# Nanobody substitutions against a bacterial deaminase

The site on this bacterial 2-iminobutanoate/2-iminopropanoate deaminase posed a mixed chemical problem. It consisted mostly of loops, where hydrophobic side chains lay among exposed backbone groups and charged residues. A binder had to cover the greasy parts while leaving the polar ones with hydrogen-bond partners or access to water.

Target sequence: MKKTDTKNAPAAIGPYSQAVEANGFLFTSGQIPLSPKTMQIVEGGIEAQTEQVIQNLREVLAESHISFEQTVKTTCYLANIDDFEKFNRIYEKYFTEKPARSCISVKALPENVLCEIDLVATLA

Starting nanobody sequence: EVQLVESGGGLVQPGRSLTLSCAASGFTVSGYFMTWYRQAPGKQRELVAFIYEDQIRYADSVKGRFTISRDNAKNSIYLQMNSLRPEDTALYYCAAAPVVFDRISSSGRYWGQGTQVTVSS

Predicted structure:
Amino acid sequence: MKKTDTKNAPAAIGPYSQAVEANGFLFTSGQIPLSPKTMQIVEGGIEAQTEQVIQNLREVLAESHISFEQTVKTTCYLANIDDFEKFNRIYEKYFTEKPARSCISVKALPENVLCEIDLVATLA
Amino acid sequence: EVQLVESGGGLVQPGRSLTLSCAASGFTVSGYFMTWYRQAPGKQRELVAFIYEDQIRYADSVKGRFTISRDNAKNSIYLQMNSLRPEDTALYYCAAAPVVFDRISSSGRYWGQGTQVTVSS
């Protein structure tokens, strides 16, 4: 299995990889709105945070030479379900092929961020 | 009490070298996400390098010229800065963050007061 480690996305600092390629698929770890340039959570509300999460995912996909069009599944975690509409307006600009999706709110996210996304993409 | 004390800054000519030191107390550097940041006048603070366990990363602007290292016996981190350029002029900060739930903890991040590096003819 090939493990993703790109400098253009936040470093994985625990027992996980940014992504793993296996059996023709890419599986990403969850991305939070941490800037890889500063290693700090970006300022702003849910729109700014969602944008950073998606940019981090884009860079992880780019390391495998694919884009969001190859996405088959996203899993989206919100700190507050009331942010769904604002989150979704950003999300829909990037996931135009309408991959499968789960979107739920949770009790807490790391670093008290407003959102986290992971995805599965096809390498074929 | 957690403290980070930077030293080693100064005025140097382009092409020369400096070594910055950051001495830590109140925690063990080997268990923390340790970072060098810098801030030039009128600019945003930027990451220069970090070290955590056996992971090391550098900003593109310093890669190949700067080396971050850790000395657990002295509870310190260092930044060896070679081939210095005028654009490296900045206040350099040491920062430490604990890793909680395998993520960097922003609320637990500590900052030093900084040490000035000035590179000019």

All structures and binding outcomes here were computed, and none was measured. Numbering runs sequentially along each chain and follows no antibody scheme.

At the start, all three of the binder's variable loops (CDR1, CDR2 and CDR3) touched target Ile13, while binder Phe33, Leu47 and Phe50 gathered around target Met39. CDR3 also reached the target's Gly14 to Tyr16 stretch, Glu111 and Glu116. Each candidate was made by substitution in the best design so far and compared with it.

1. Owing to the substitution of aspartate 102 to methionine, the predicted complex weakened greatly. In CDR3, Asp102 had rested against target Gly14 and Pro15, with a backbone hydrogen bond to target Tyr16. The longer, nonpolar methionine may have fitted this spot poorly, but no reliable pose emerged to show how. The starting design was retained.

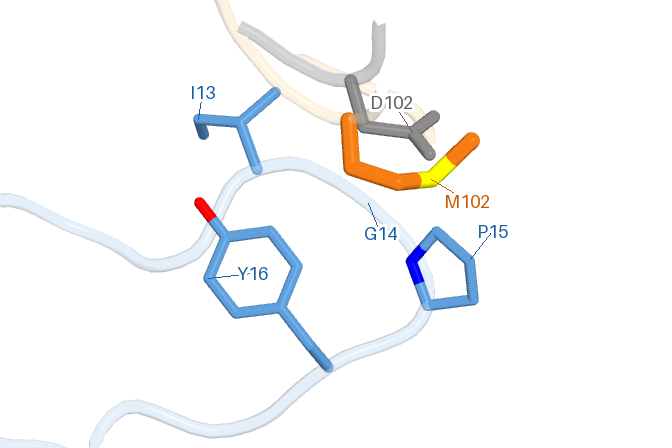
Aspartate 102 to methionine, with the old side chain gray, the new one orange, and target Ile13, Gly14, Pro15 and Tyr16 blue. Here and below, any dashes link polar atoms that lie close in one sampled model; the text goes by what most predictions agree on, which may be fewer bonds.

2. In the calculations, arginine 57 to glutamine, valine 99 to isoleucine and serine 106 to valine together appeared to boost binding. In CDR2, Gln57 kept contact with target Lys7 but gave up arginine's salt bridge to Asp5 and its hydrogen bonds to the target backbone. In CDR3, Ile99 still lay against target Ile13, and Val106 traded a side-chain hydrogen bond to target Glu111 for packing against it and Ile41. Binder Ser105 and Ser107 gained hydrogen bonds to Glu111. No single substitution could be credited, and all three were carried forward.

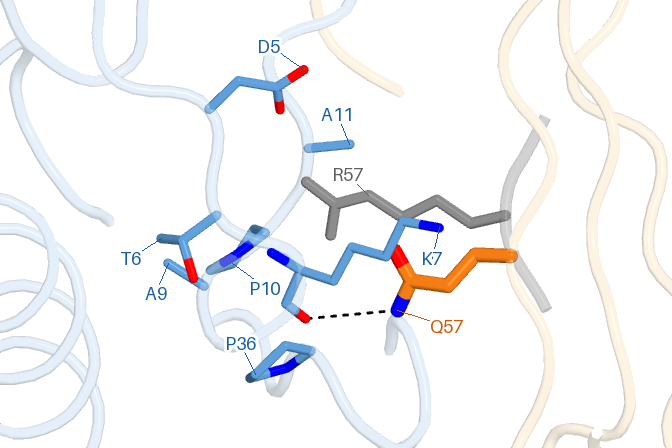
Arginine 57 to glutamine, near target Asp5, Thr6, Lys7, Ala9 and Ala11.

3. Changing isoleucine 56 to tryptophan, aspartate 102 to alanine and arginine 109 to valine sharply weakened predicted binding. Ile56 in CDR2 had made no lasting target contact, whereas in CDR3 Asp102 had met target Gly14 to Tyr16 and Arg109 had hydrogen-bonded to the backbone of target Met39. The CDR3 changes were therefore likelier causes, though the candidate could not be placed with confidence.

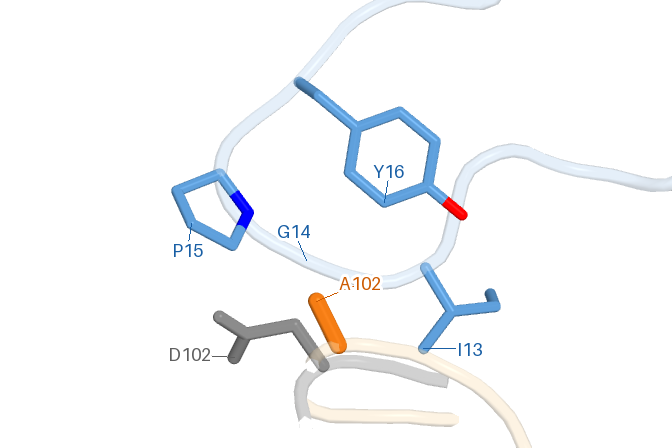
Aspartate 102 to alanine, beside target Ile13 through Tyr16.

4. With phenylalanine 50 to tyrosine, isoleucine 99 to phenylalanine and aspartate 102 to tryptophan engineered in, the binder was predicted to be a far looser partner. Phe50 in CDR2 had grazed target Ala11, while Ile99 and Asp102 had lain along the target's Ile13 to Tyr16 loop. Two large rings may have crowded that loop, but there was no dependable structure to confirm it.

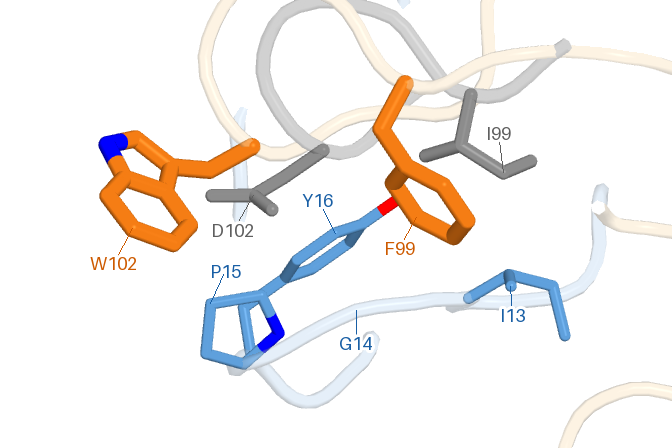
Aspartate 102 to tryptophan and isoleucine 99 to phenylalanine, with target Ile13 through Tyr16.

5. All told, the candidate with tyrosine 58 to tryptophan and phenylalanine 101 to arginine was predicted to bind more strongly. Neither original residue had touched the target consistently. Trp58 in CDR2 gained a backbone hydrogen bond to target Lys7, while Arg101 in CDR3 still made no lasting contact. The benefit may have been indirect, perhaps through loop shape, and both substitutions were kept.

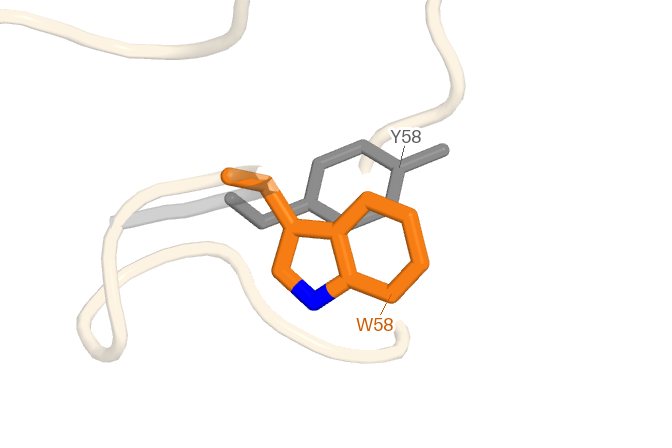
Tyrosine 58 to tryptophan, with no target residue near enough to be drawn.

6. The model suggested that aspartate 102 to glycine left affinity much lower than before. Gly102 only brushed target Ile13, Gly14 and Pro15, and the hydrogen bond to Tyr16 disappeared. Binder Phe33 and Phe50 also left target Met39, and binder Arg103 left target Ile32. Since glycine can still form backbone hydrogen bonds, lost side-chain packing or a floppier CDR3 was a plausible cause.

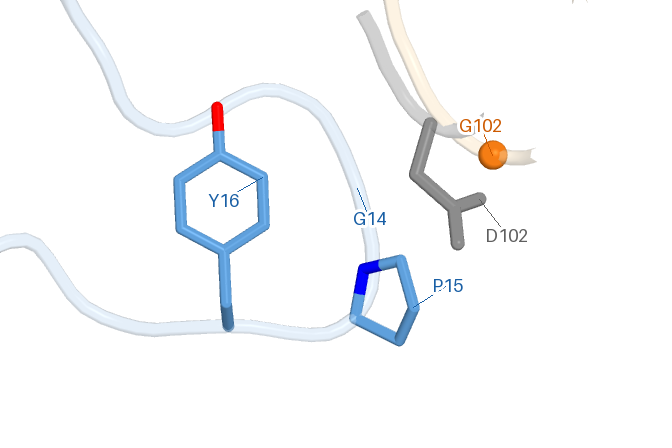
Aspartate 102 to glycine, facing target Gly14, Pro15 and Tyr16.

7. After the substitution of serine 105 to tyrosine, the modelled complex stayed about as strong as before. This CDR3 serine had hardly reached target Glu111, whereas the tyrosine lay against it, and binder Val106 gained contact with target Leu34. Binder Phe50, Asp102 and Arg103 each lost some packing, which may have offset the gains. Serine was retained.

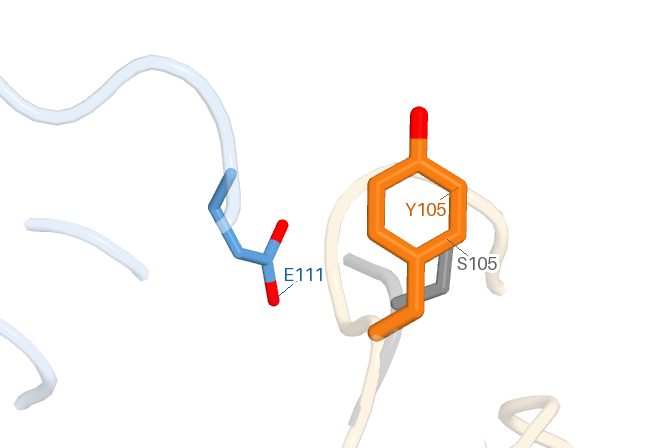
Serine 105 to tyrosine, next to target Glu111.

8. As computed, valine 100 to isoleucine, aspartate 102 to glycine and serine 105 to tyrosine appeared to compromise binding severely. Position 100 in CDR3 had no regular contact either way. Tyr105 again met target Glu111, and Gly102 merely skimmed target Ile13 through Tyr16. Because the tyrosine alone had been roughly neutral and the glycine alone very damaging, the glycine probably accounted for the loss.

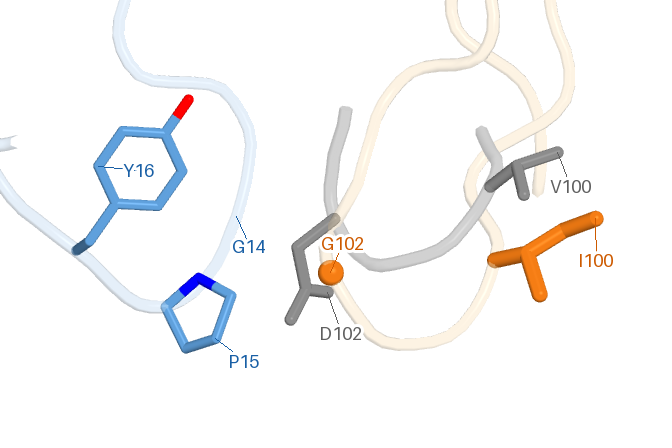
Aspartate 102 to glycine and valine 100 to isoleucine, with target Gly14, Pro15 and Tyr16.

9. Changing phenylalanine 33 to tyrosine had little effect on predicted binding. This CDR1 ring switched its contact from target Met39 to Ile13. Binder Phe50 exchanged target Met39 for Ala11, and framework Leu47 traded packing against target Thr38 for a backbone hydrogen bond with Lys37. The patch seemed to accommodate a hydroxyl without profiting from it, and phenylalanine stayed.

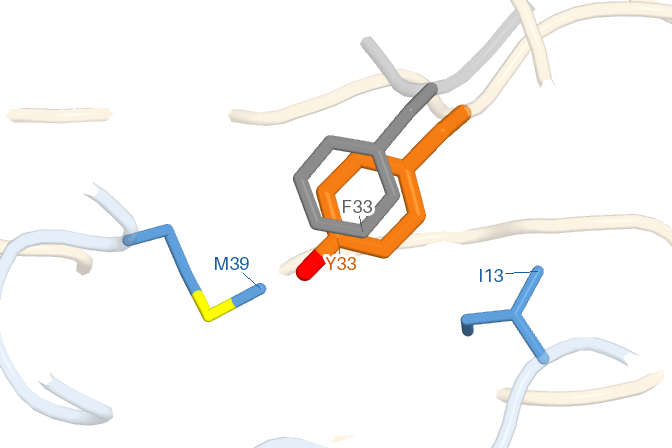
Phenylalanine 33 to tyrosine, with target Ile13 and Met39.

10. Given isoleucine 104 to leucine, serine 105 to tyrosine and glycine 108 to arginine, all in CDR3, the binder was expected to be an essentially unchanged partner. Leu104 settled against target Ile13, which isoleucine had only grazed, Tyr105 met target Glu111, and Arg108 found no stable partner. Binder Asp102 lost its contact with target Gly14 and its hydrogen bond to Tyr16, suggesting that this bond alone did not explain the sensitivity of position 102. None of the three was kept.

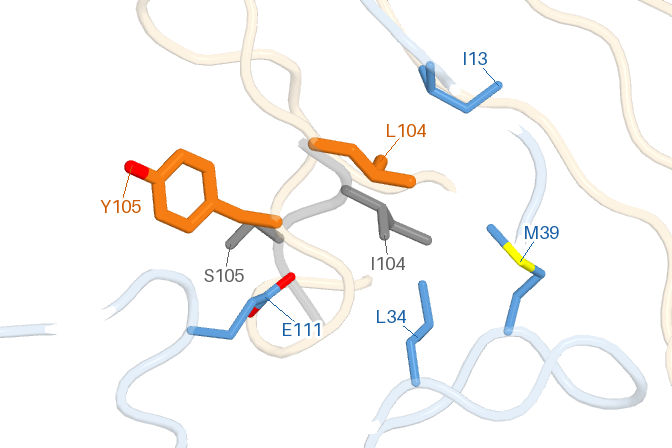
Isoleucine 104 to leucine and serine 105 to tyrosine, among target Ile13, Leu34, Met39 and Glu111.

11. Overall, the candidate with glutamine 57 to arginine, serine 105 to alanine and valine 106 to glycine bound more weakly in the prediction. Arg57 regained its salt bridge to target Asp5 and its hydrogen bonds to the nearby backbone, but binder Lys63 came close to the like-charged target Lys7. Ala105 scarcely touched target Glu111, while Gly106 kept its backbone bond to Glu111 but lost valine's packing. The restored polar contacts did not make a better design, though the responsible substitution was not isolated.

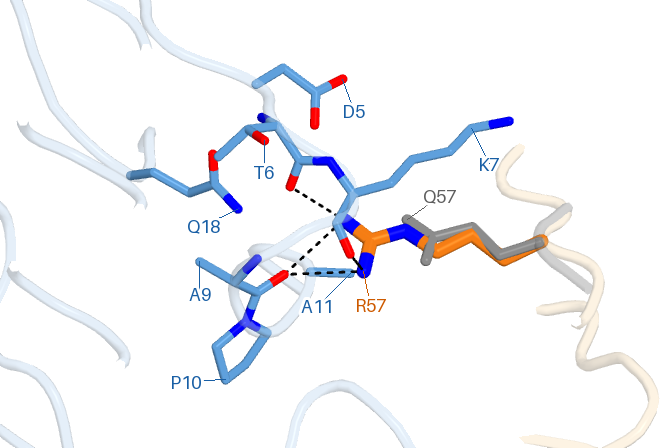
Glutamine 57 to arginine, near target Asp5, Thr6, Lys7, Ala9 and Ala11.

12. The model suggested that tyrosine 52 to phenylalanine left affinity about where it was. Either ring at this CDR2 position rested on target Ile13, implying that the hydroxyl added little to a mainly hydrophobic contact. Tyrosine was retained.

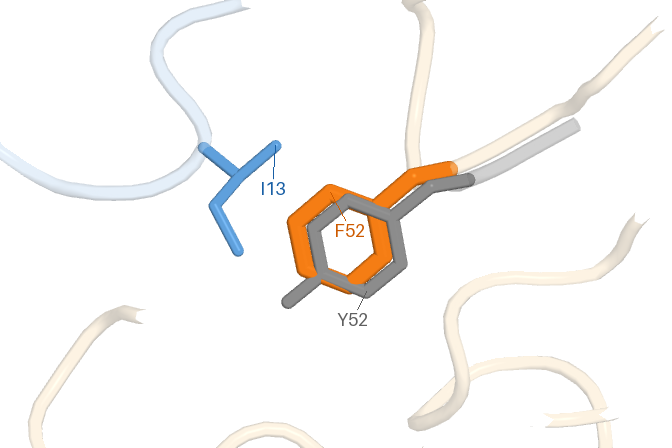
Tyrosine 52 to phenylalanine, beside target Ile13.

13. Owing to phenylalanine 50 to threonine, isoleucine 99 to threonine and serine 105 to phenylalanine, the computed complex weakened greatly. Phe50 had leaned on target Met39, while Ile99 and Ser105 had lightly touched target Ile13 and Glu111, respectively. Small, polar threonines may have stripped away hydrophobic cover, but no convincing pose was found and the three effects could not be separated.

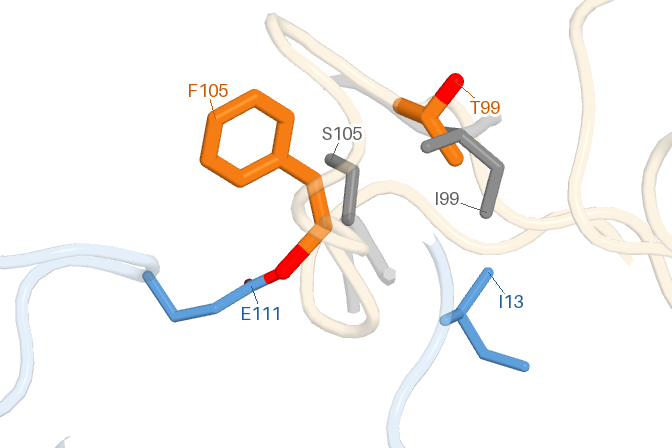
Serine 105 to phenylalanine and isoleucine 99 to threonine, with target Ile13 and Glu111.

14. In the calculations, serine 105 to proline with arginine 109 to alanine appeared to compromise binding badly. Pro105 gained packing against target Ile13, but Ala109 could not replace arginine's hydrogen bond to the backbone of target Met39. Binder Val106 also lost its backbone bond to target Glu111, possibly because the adjacent proline constrained the loop. Either substitution could have done the damage.

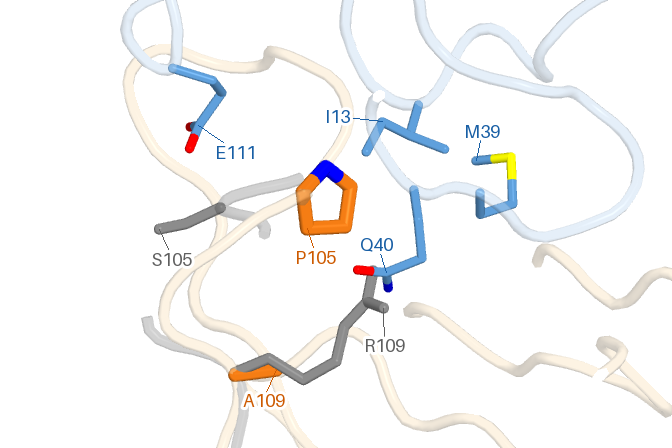
Serine 105 to proline and arginine 109 to alanine, with target Ile13, Met39, Gln40 and Glu111.

15. Changing aspartate 102 to proline, arginine 103 to asparagine and serine 107 to isoleucine greatly weakened predicted binding. Arg103 had formed a salt bridge with target Glu116 and lain against Ile32 and Pro110, while Ser107 had hydrogen-bonded to target Glu111. The new CDR3 side chains lacked that charge and that hydroxyl, and Asp102 was gone too. With no trustworthy pose, the loss could not be apportioned.

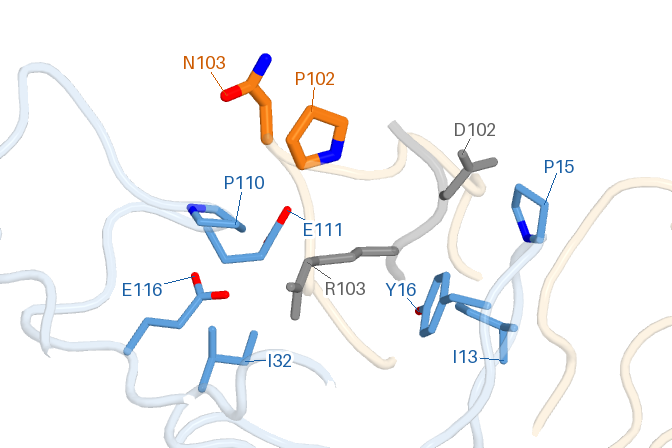
Arginine 103 to asparagine and aspartate 102 to proline, laid onto the earlier design's pose near target Pro15, Tyr16, Ile32, Pro110 and Glu116.

16. With valine 106 to serine engineered in, the binder was predicted to be a tighter partner. This return to the starting residue gave up packing against target Ile41 and Glu111 but added a side-chain hydrogen bond to Glu111 alongside the backbone one. Binder Ile104 gained contact with target Met39, while binder Ser107 lost its backbone bond to Glu111. A hydroxyl seemed to suit the carboxylate better than valine's methyl groups, so candidate 2 may have improved despite its valine. Serine was carried forward.

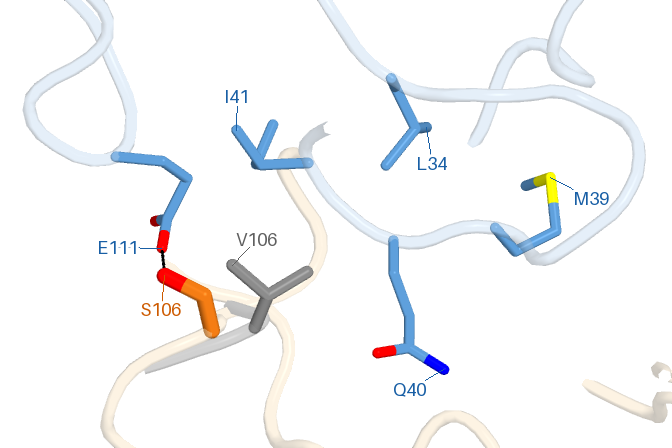
Valine 106 to serine, among target Leu34, Met39, Gln40, Ile41 and Glu111.

17. All told, the phenylalanine 33 to tryptophan candidate was predicted to bind far more weakly. In the best design so far, Phe33 spanned target Ile13 and Met39. Trp33 held only Met39, and binder Phe50 and Ile104 both lost contact with that residue. Since tyrosine had been tolerated earlier, the bulkier double ring may have displaced its neighbours.

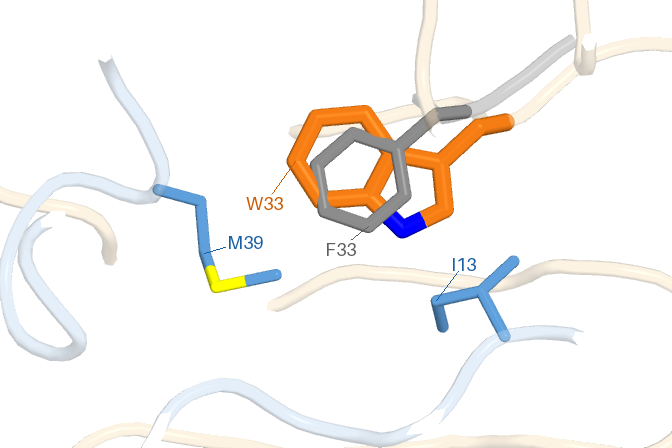
Phenylalanine 33 to tryptophan, with target Ile13 and Met39.

18. The model suggested that isoleucine 99 to proline left affinity far lower than before. Ile99 had sat against target Ile13, and the new candidate had no well-defined placement. Proline restricts the backbone and lacks an amide hydrogen, so it may have distorted CDR3 as well as reducing the packing.

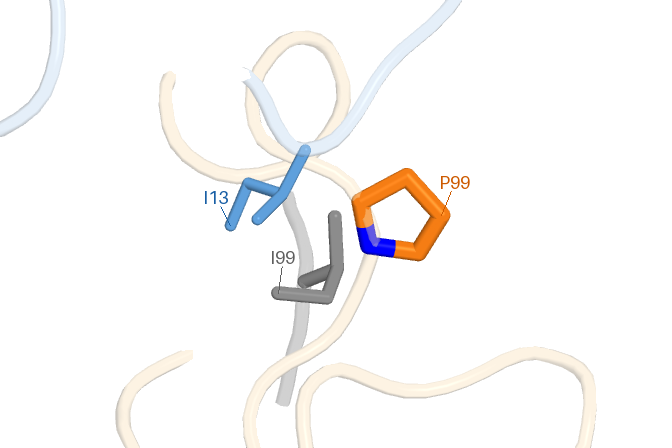
Isoleucine 99 to proline, beside target Ile13.

Candidate 16 was the best design overall. It was predicted to bind far better than the start, with moderate confidence in its interface. It carried arginine 57 to glutamine, tyrosine 58 to tryptophan, valine 99 to isoleucine and phenylalanine 101 to arginine.

Final sequence: EVQLVESGGGLVQPGRSLTLSCAASGFTVSGYFMTWYRQAPGKQRELVAFIYEDQIQWADSVKGRFTISRDNAKNSIYLQMNSLRPEDTALYYCAAAPIVRDRISSSGRYWGQGTQVTVSS

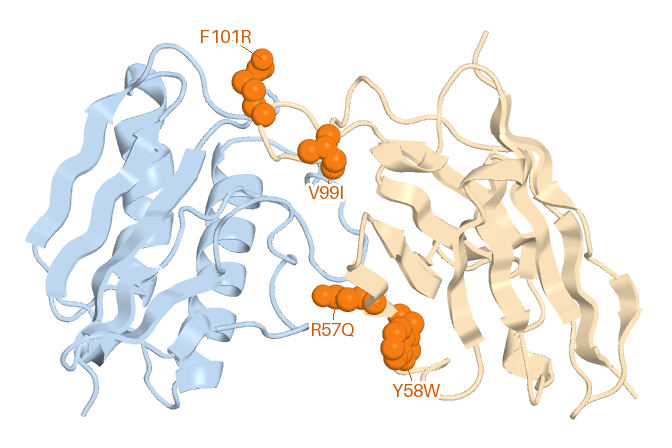
The whole final complex, with the target pale blue, the binder pale orange and the side chains that differ from the start as orange spheres.

The predictions favored a closely fitted hydrophobic cover over target Ile13 and Met39, supplied by binder Phe33, Leu47, Phe50, Tyr52, Ile99 and Ile104. Phenylalanine and tyrosine served about equally at positions 33 and 52. In CDR3, they favored Asp102 against target Gly14 to Tyr16, and serine over valine at 106, facing target Glu111. Binder Arg103 paired with target Glu116 and binder Arg109 with the Met39 backbone, although neither was changed alone. Gln57, Trp58, Ile99 and Arg101 were favored only as parts of combinations.

The clearest thing to avoid was replacing binder Asp102, since every candidate that did so fared far worse. The predictions also went against tryptophan at 33 and proline at 99 and, less certainly, against threonine at 50 and 99 or the loss of Arg103 or Arg109.